Designing a minibinder against an actinomycete N-acetyltransferase

An aspartate stood out on the surface of our target, an N-acetyltransferase from Actinomycetes. It sat in a loop and offered both its backbone and its carboxylate for hydrogen bonding. Our starting design, a minibinder of 91 residues, met it with its first two strands and stretched across a neighboring helix bearing leucines and a histidine.

The target sequence: MIADVSEVTLRPVDDGNRAAVVALDVTPAQQNYVAGVADSIDDALRYPEAMPWYRAIYAGDDPVGFVMISDNIPPGDQTLLGPYFLWRLLVDARHQGRGHGRAALNLVLNYLRTRPGCTELLTSVVPGEISSPLGFYLHLGFQDTGRYFDGERVLRLPLNG

The starting binder: MSSFNELFKSAGSFYFFFEYEGKPYVLVGMPPEGSDNPNDLDYYLYPSDDDFPDDSTQYGNEEIEKVDIDKKKNEVTVKLKDKEKPDIYKY

Predicted starting complex, target first:
């Protein structure tokens, strides 16, 4: 039985919702491999060359998660995995199991279909870690590329599945 | 999109999605970094829920000795190194 899904939208993080969005948290087991929202926003400020793009995930009027990608990294930077890369996808522990992550990812894919030359979204995982997101990403349709980048296994999600 | 109860292969890895006691899992065989041997796979068993999974059963390659998928019996077998008998997941 697939859990029922409230209407899911992506919204900017602004002064009006920042406190609520940064308070979102994954389970204690997941904290070892998923950076929190505040850390993710700090990373976006620190690494503008990675072209960060992020949104709060809402179910109805409730913030339930956070998603961050790299959006159209310019060619030539061999230290970055892109041009479209999933940095973070987190759902607050109190809201997990309701399909919010999949719904948010589908909205991100819709956005990516408007982006220059985008044929896929990449991500990477450290294989073998306890509470690794590998199973989660594979379930969502990410596919193994066979490539390692900076010690992580690269996965891809084609836009034209 | 991978179908449940089918073996899929990509880039030397395999994935088998199955449901056990109402929860989705994926059994993974994946070549380690730098391996040229197509039979040299690391094995993982992960929950594969639609959101970030909770702390359900999961095992990595350091815990798994061997795996088997018996589609005639609808069974996934995971033999853990520290257990005498394998774990059987009837799907």
């Amino acid at each position: 039985m697939i859990a029922d899904v409230s209407e899911v939208t992506l919204r900017p993080v602004d002064d009006g919702n920042r406190a609520a969005v940064v308070a979102l948290d994954v389970t204690p087991a997941q904290q070892n491999y998923v950076a929190g929202v505040a850390d993710s926003i700090d990373d976006a400020l620190r690494y503008p060359e990675a072209m960060p793009w992020y949104r709060a995930i809402y179910a109805g009027d409730d913030p339930v998660g956070f998603v961050m990608i790299s959006d159209n990294i310019p060619p030539g930077d061999q230290t970055l995995l892109g041009p479209y890369f999933l940095w973070r996808l987190l759902v607050d522990a109190r809201h997990q199991g309701r399909g919010h992550g999949r719904a948010a990812l589908n909205l991100v894919l819709n956005y990516l279909r408007t982006r220059p030359g985008c044929t896929e979204l990449l991500t990477s995982v450290v294989p073998g870690e306890i509470s690794s997101p590998l199973g989660f990403y594979l379930h969502l349709g990410f596919q193994d590329t066979g490539r390692y980048f900076d010690g992580e296994r690269v996965l891809r999600l084609p836009l034209n599945g | 999109m991978s179908s449940f109860n089918e073996l899929f292969k990509s880039a030397g890895s395999f994935y088998f999605f199955f449901e056990y006691e109402g929860k989705p899992y994926v059994l993974v065989g994946m070549p380690p970094e730098g391996s040229d041997n197509p039979n040299d796979l690391d094995y993982y068993l992960y929950p594969s829920d639609d959101d970030f999974p909770d702390d359900s059963t999961q095992y990595g390659n350091e815990e798994i000795e061997k795996v088997d998928i018996d589609k005639k019996k609808n069974e996934v077998t995971v033999k853990l190194k520290d257990k005498e008998k394998p774990d059987i997941y009837k799907y």

That aspartate was the target's D144, and the helix carried L134, L138 and H139. Nothing was measured at the bench; all structures and effects on binding were computed predictions. Each candidate was made from the running best and compared with it.

1. We began with P32F, in a binder loop where the proline only grazed the target's Y148. Computed binding stayed about level, and the starting design remained the running best. The phenylalanine also just brushed Y148, so the larger ring apparently found no useful new surface.

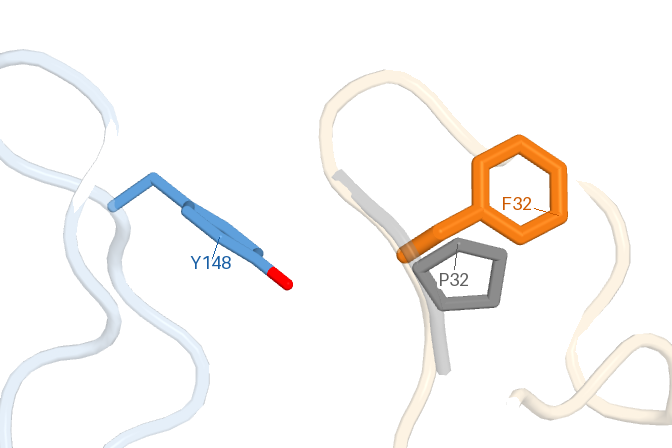
P32F is shown beside target Y148, with the old side chain gray, the new one orange and the target blue. In every panel, a dashed line is a polar contact in that particular model; only those that persist from model to model count as bonds in the text.

2. A11R changed a loop alanine that rested against the target's D144 and T145. It was predicted to make little difference to binding, and alanine stayed. The arginine skimmed target T145, G146 and R153 without forming a salt bridge to D144. Its flexible chain may simply have bent out of the way.

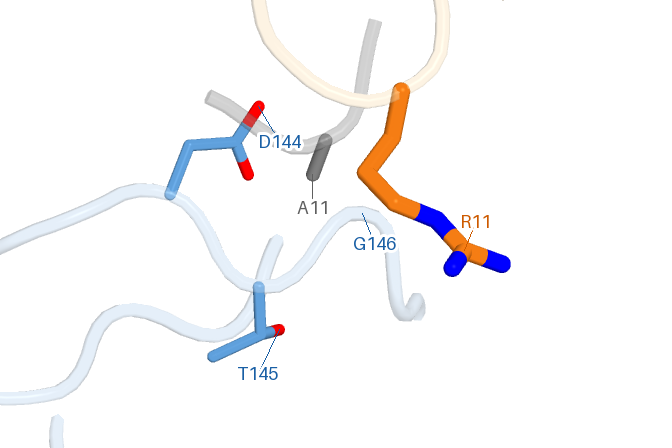
A11R is shown with target D144, T145 and G146.

3. T57L replaced a loop threonine that had no lasting contact with the target. Computed binding went up, and this candidate became the running best. The leucine made no lasting contact either. Elsewhere, binder M30 reached target P127, while binder D50, D51 and F52 each gave up an interaction. The loop may have settled differently, but the contacts did not explain the gain.

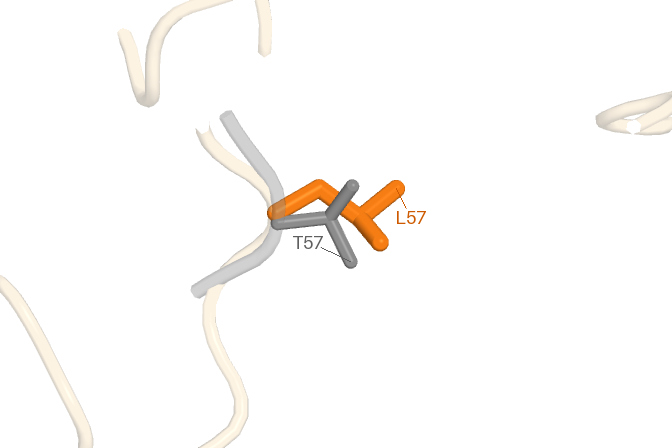
T57L is shown with no target residue near enough to draw.

4. With L57 in place, P53A altered the same loop, at a proline that now had no consistent target partner. Predicted binding was essentially unchanged, so proline was retained. Alanine found no partner either, although binder D51 regained a hydrogen bond to the backbone of target G101. The proline's rigidity seemed dispensable at this stage.

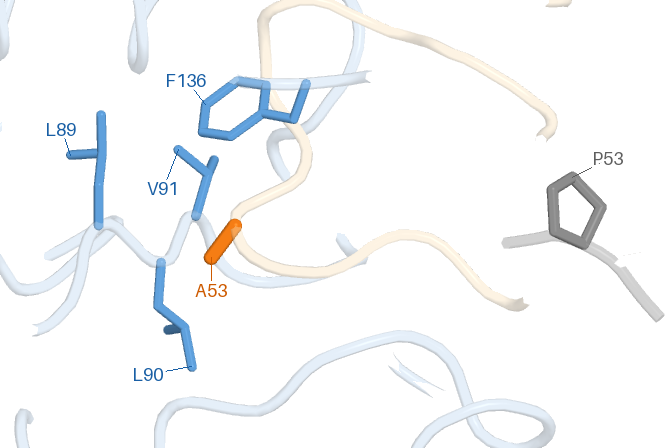
P53A is shown near target L89, L90, V91 and F136, with the old binder laid onto the new pose.

5. S48Y changed a loop serine that lay against target H139 and hydrogen-bonded to it through its own backbone. Computed binding held steady, and the change was left behind. The tyrosine touched target G135 and H139, and contacts appeared elsewhere, including binder V28 against target L134. The backbone bond to H139 was gone, however, so gains and losses may have cancelled.

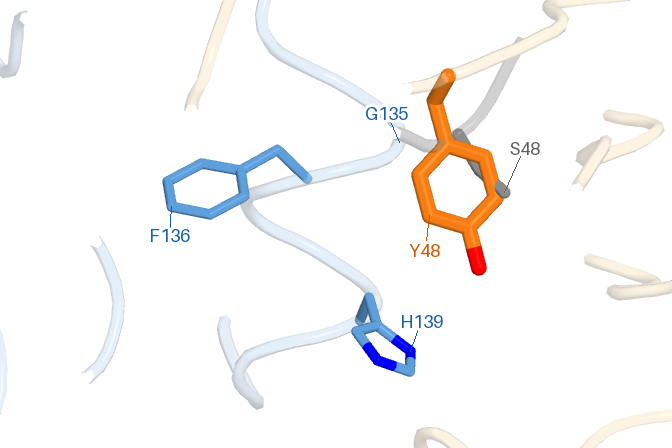
S48Y is shown with target G135, F136 and H139, the old binder superimposed on the new pose.

6. S48E put an acid in place of that same serine beside target H139. This change was predicted to weaken binding and was dropped. The glutamate hydrogen-bonded to H139 and made a backbone bond with target F136, but binder F4 and F17 came away from H139, and binder M30 from target L134. Since tyrosine had fitted, size was an unlikely cause. The lost packing, or extra negative charge in an already acidic binder loop, seemed more plausible.

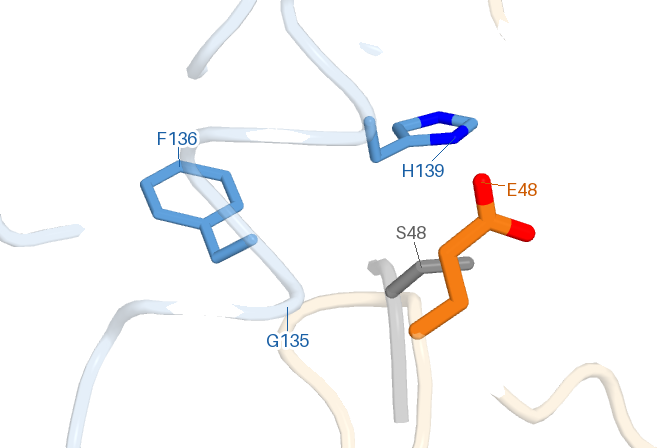
S48E is shown with target G135, F136 and H139.

7. S13R took us to the binder's second strand, where serine nestled against target D144 and hydrogen-bonded to it. Computed binding fell sharply, so serine stayed. The arginine did form a salt bridge with D144, but it also brought its positive charge close to target R153. Binder S10 lost its bond to the D144 backbone, and binder A11 left target T145. Crowding, compounded by repulsion, probably outweighed the new ion pair.

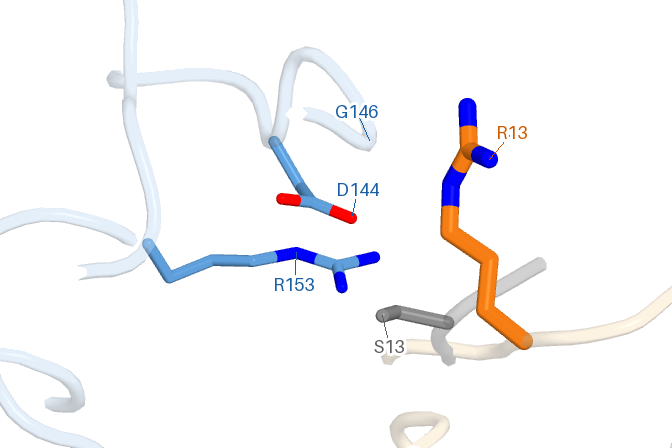
S13R is shown among target D144, G146 and R153.

8. Y46W changed a tyrosine on the fourth strand that hydrogen-bonded to the backbone of target G128 and E129 and leaned on S132 and L134. The prediction was weaker binding, and the running best stood. Tryptophan lay against target S132 and G135 but made neither hydrogen bond. An indole carries its donor in a different place from a phenol, which likely left those backbone groups out of reach.

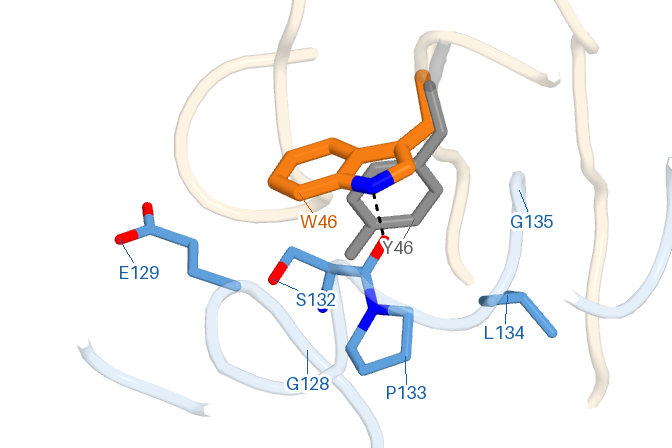
Y46W is shown with target G128, E129 and S132 through G135.

9. Q58S shortened a loop glutamine that touched target I130 and hydrogen-bonded to the backbone of S131. Computed binding hardly moved, and glutamine was kept. The serine bonded to the backbone of I130 instead, while binder Y44 gained a bond to the backbone of target G128. One polar arrangement apparently substituted for another.

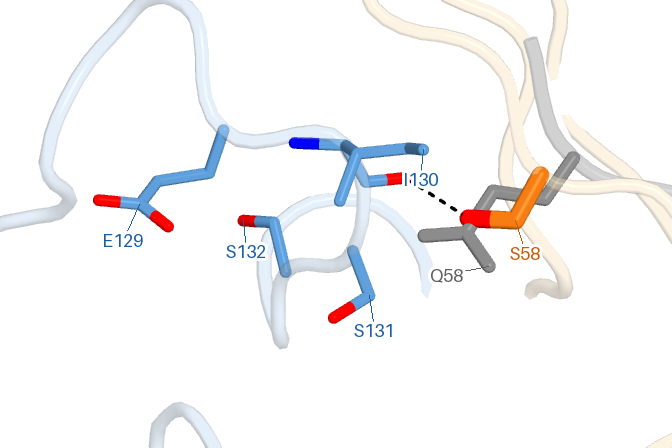
Q58S is shown beside target E129, I130, S131 and S132.

10. Y59W exchanged aromatic rings at a loop position with no stable hold on the target. This was predicted to leave binding much as it was, and it was not carried forward. The tryptophan stayed clear of the target too. Target L134 lost binder M30 and gained binder V28, perhaps an even trade.

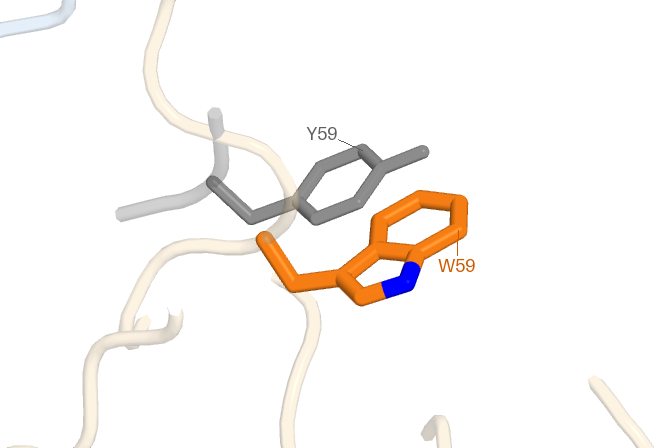
Y59W is shown without target residues, none being close enough to draw.

11. S13Y placed an aromatic ring on the second strand, replacing the serine bonded to target D144. It was predicted to weaken binding greatly and was discarded. No reliable bound arrangement emerged, so there were no new contacts to read. Taken with the arginine result, this suggested that the position lacked room for a large side chain, charged or neutral, even one that kept a hydroxyl.

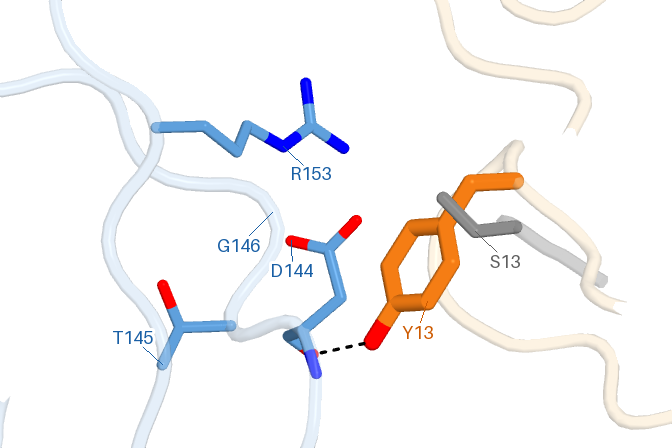
S13Y is shown with target D144, T145, G146 and R153.

12. M1W changed the binder's first residue, a methionine in glancing contact with target R102, H139 and G141. Computed binding rose, and W1 joined L57 in the running best. The tryptophan settled against target H139, L140 and G141. Binder Y15 also gained a hydrogen bond to target D144, and the backbone of binder A11 one to target R153. The broad, rigid indole probably covered the end of the helix better than flexible methionine had.

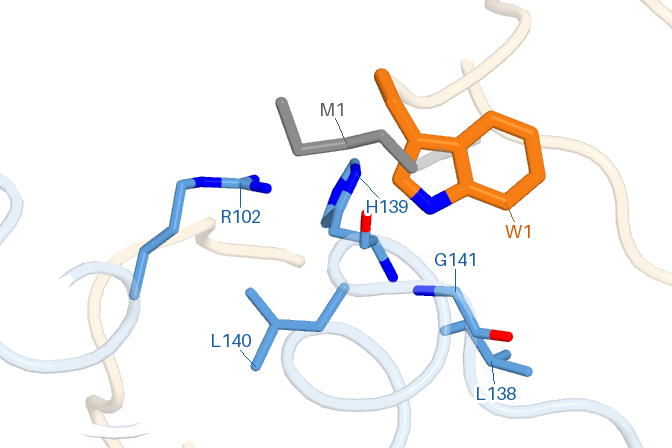
M1W is shown with target R102 and L138 through G141.

13. A11I replaced the loop alanine that sat against target D144 and T145 and now also bonded through its backbone to R153. Computed binding went down, leaving alanine in place. The isoleucine touched target T145 and G146 but lost both D144 and the R153 bond. Arginine had been tolerated here, so bulk alone seemed an insufficient explanation. Branching next to the backbone may have displaced the loop, costing a bond that the earlier design had lacked.

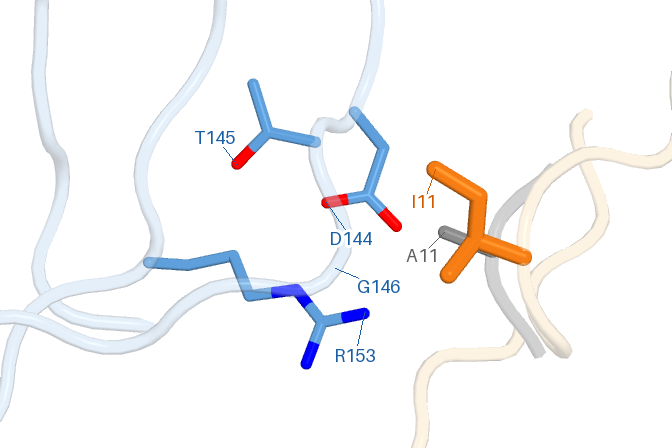
A11I is shown with target D144, T145, G146 and R153.

14. P32L revisited the loop proline that lightly touched target Y148. The candidate was predicted to bind more weakly and was set aside. Leucine held no steady contact, and more distant interactions disappeared: binder W1 with target H139, binder V28 with target L134, and binder L57 with target I130. Phenylalanine had been tolerated in the starting design, so a ring beside Y148 may have helped seat the binder, though such faint contact was thin evidence.

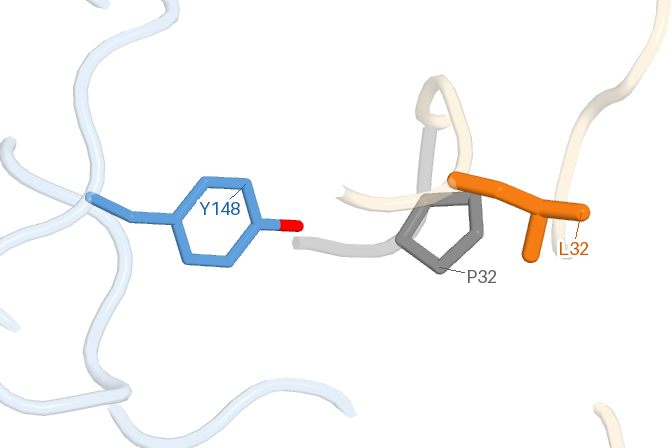
P32L is shown beside target Y148.

15. D54R reversed the charge of a loop aspartate that touched target V34 and S131 and hydrogen-bonded through its backbone to Q30. It was predicted to strengthen binding, and the candidate became the running best. The arginine formed a salt bridge with target E129, bonded to the backbone of S131, and lay along Q30, V34, S131, S132 and P133. Charge and reach probably both helped, with the positive tip pairing with the glutamate while the long chain covered more surface.

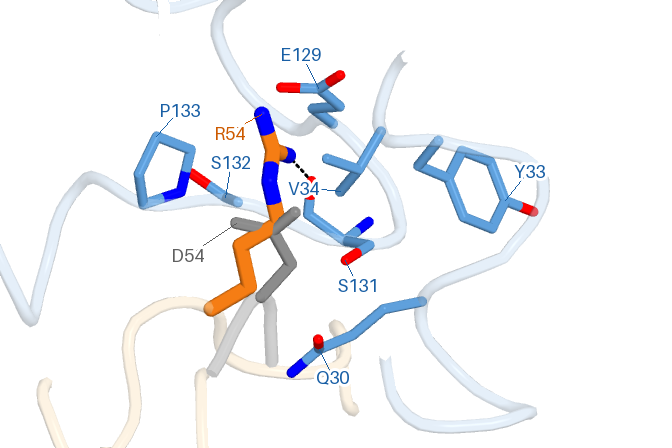
D54R is shown with target Q30, Y33, V34, E129 and S131 through P133.

The best design overall was therefore M1W/D54R/T57L. It was predicted to bind far more strongly than the start, and its interface was modelled with confidence.

The final binder: WSSFNELFKSAGSFYFFFEYEGKPYVLVGMPPEGSDNPNDLDYYLYPSDDDFPRDSLQYGNEEIEKVDIDKKKNEVTVKLKDKEKPDIYKY

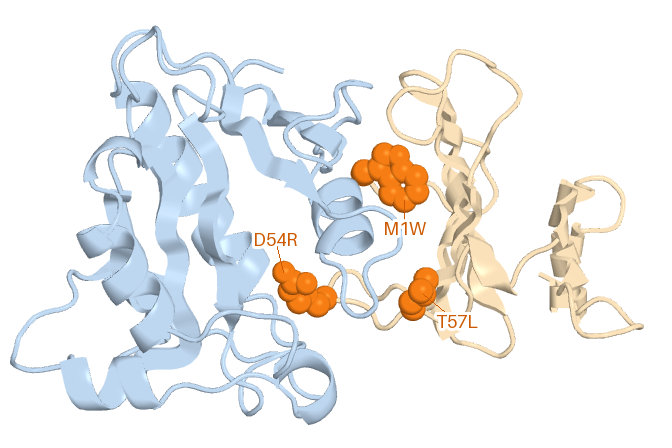
The whole final complex is shown with the target pale blue, the binder pale orange and the side chains of M1W/D54R/T57L as orange spheres.

So what did this target want from a binder? Around target D144, the predictions favored a close, hydrogen-bonded fit, supplied by the binder's small S10, A11 and S13 together with Y15. Over the target helix carrying L134, L138 and H139, they favored aromatic and nonpolar cover from binder W1, Y15, F17 and V28. Along the target loop from P127 to S132, they favored tyrosine at binder position 46 to bond with the backbone, and a long, positive side chain at 54 to meet target E129. They also preferred leucine at 57, which in the final complex lay against target I130. Binder D50 paired with target R102, though that position was never varied.

The predictions disfavored large side chains at binder position 13 above all, and also isoleucine at 11, leucine at 32, tryptophan at 46 and glutamate at 48. A new salt bridge or hydrogen bond was not enough in itself: the predictions favored it where the surrounding interface stayed largely intact.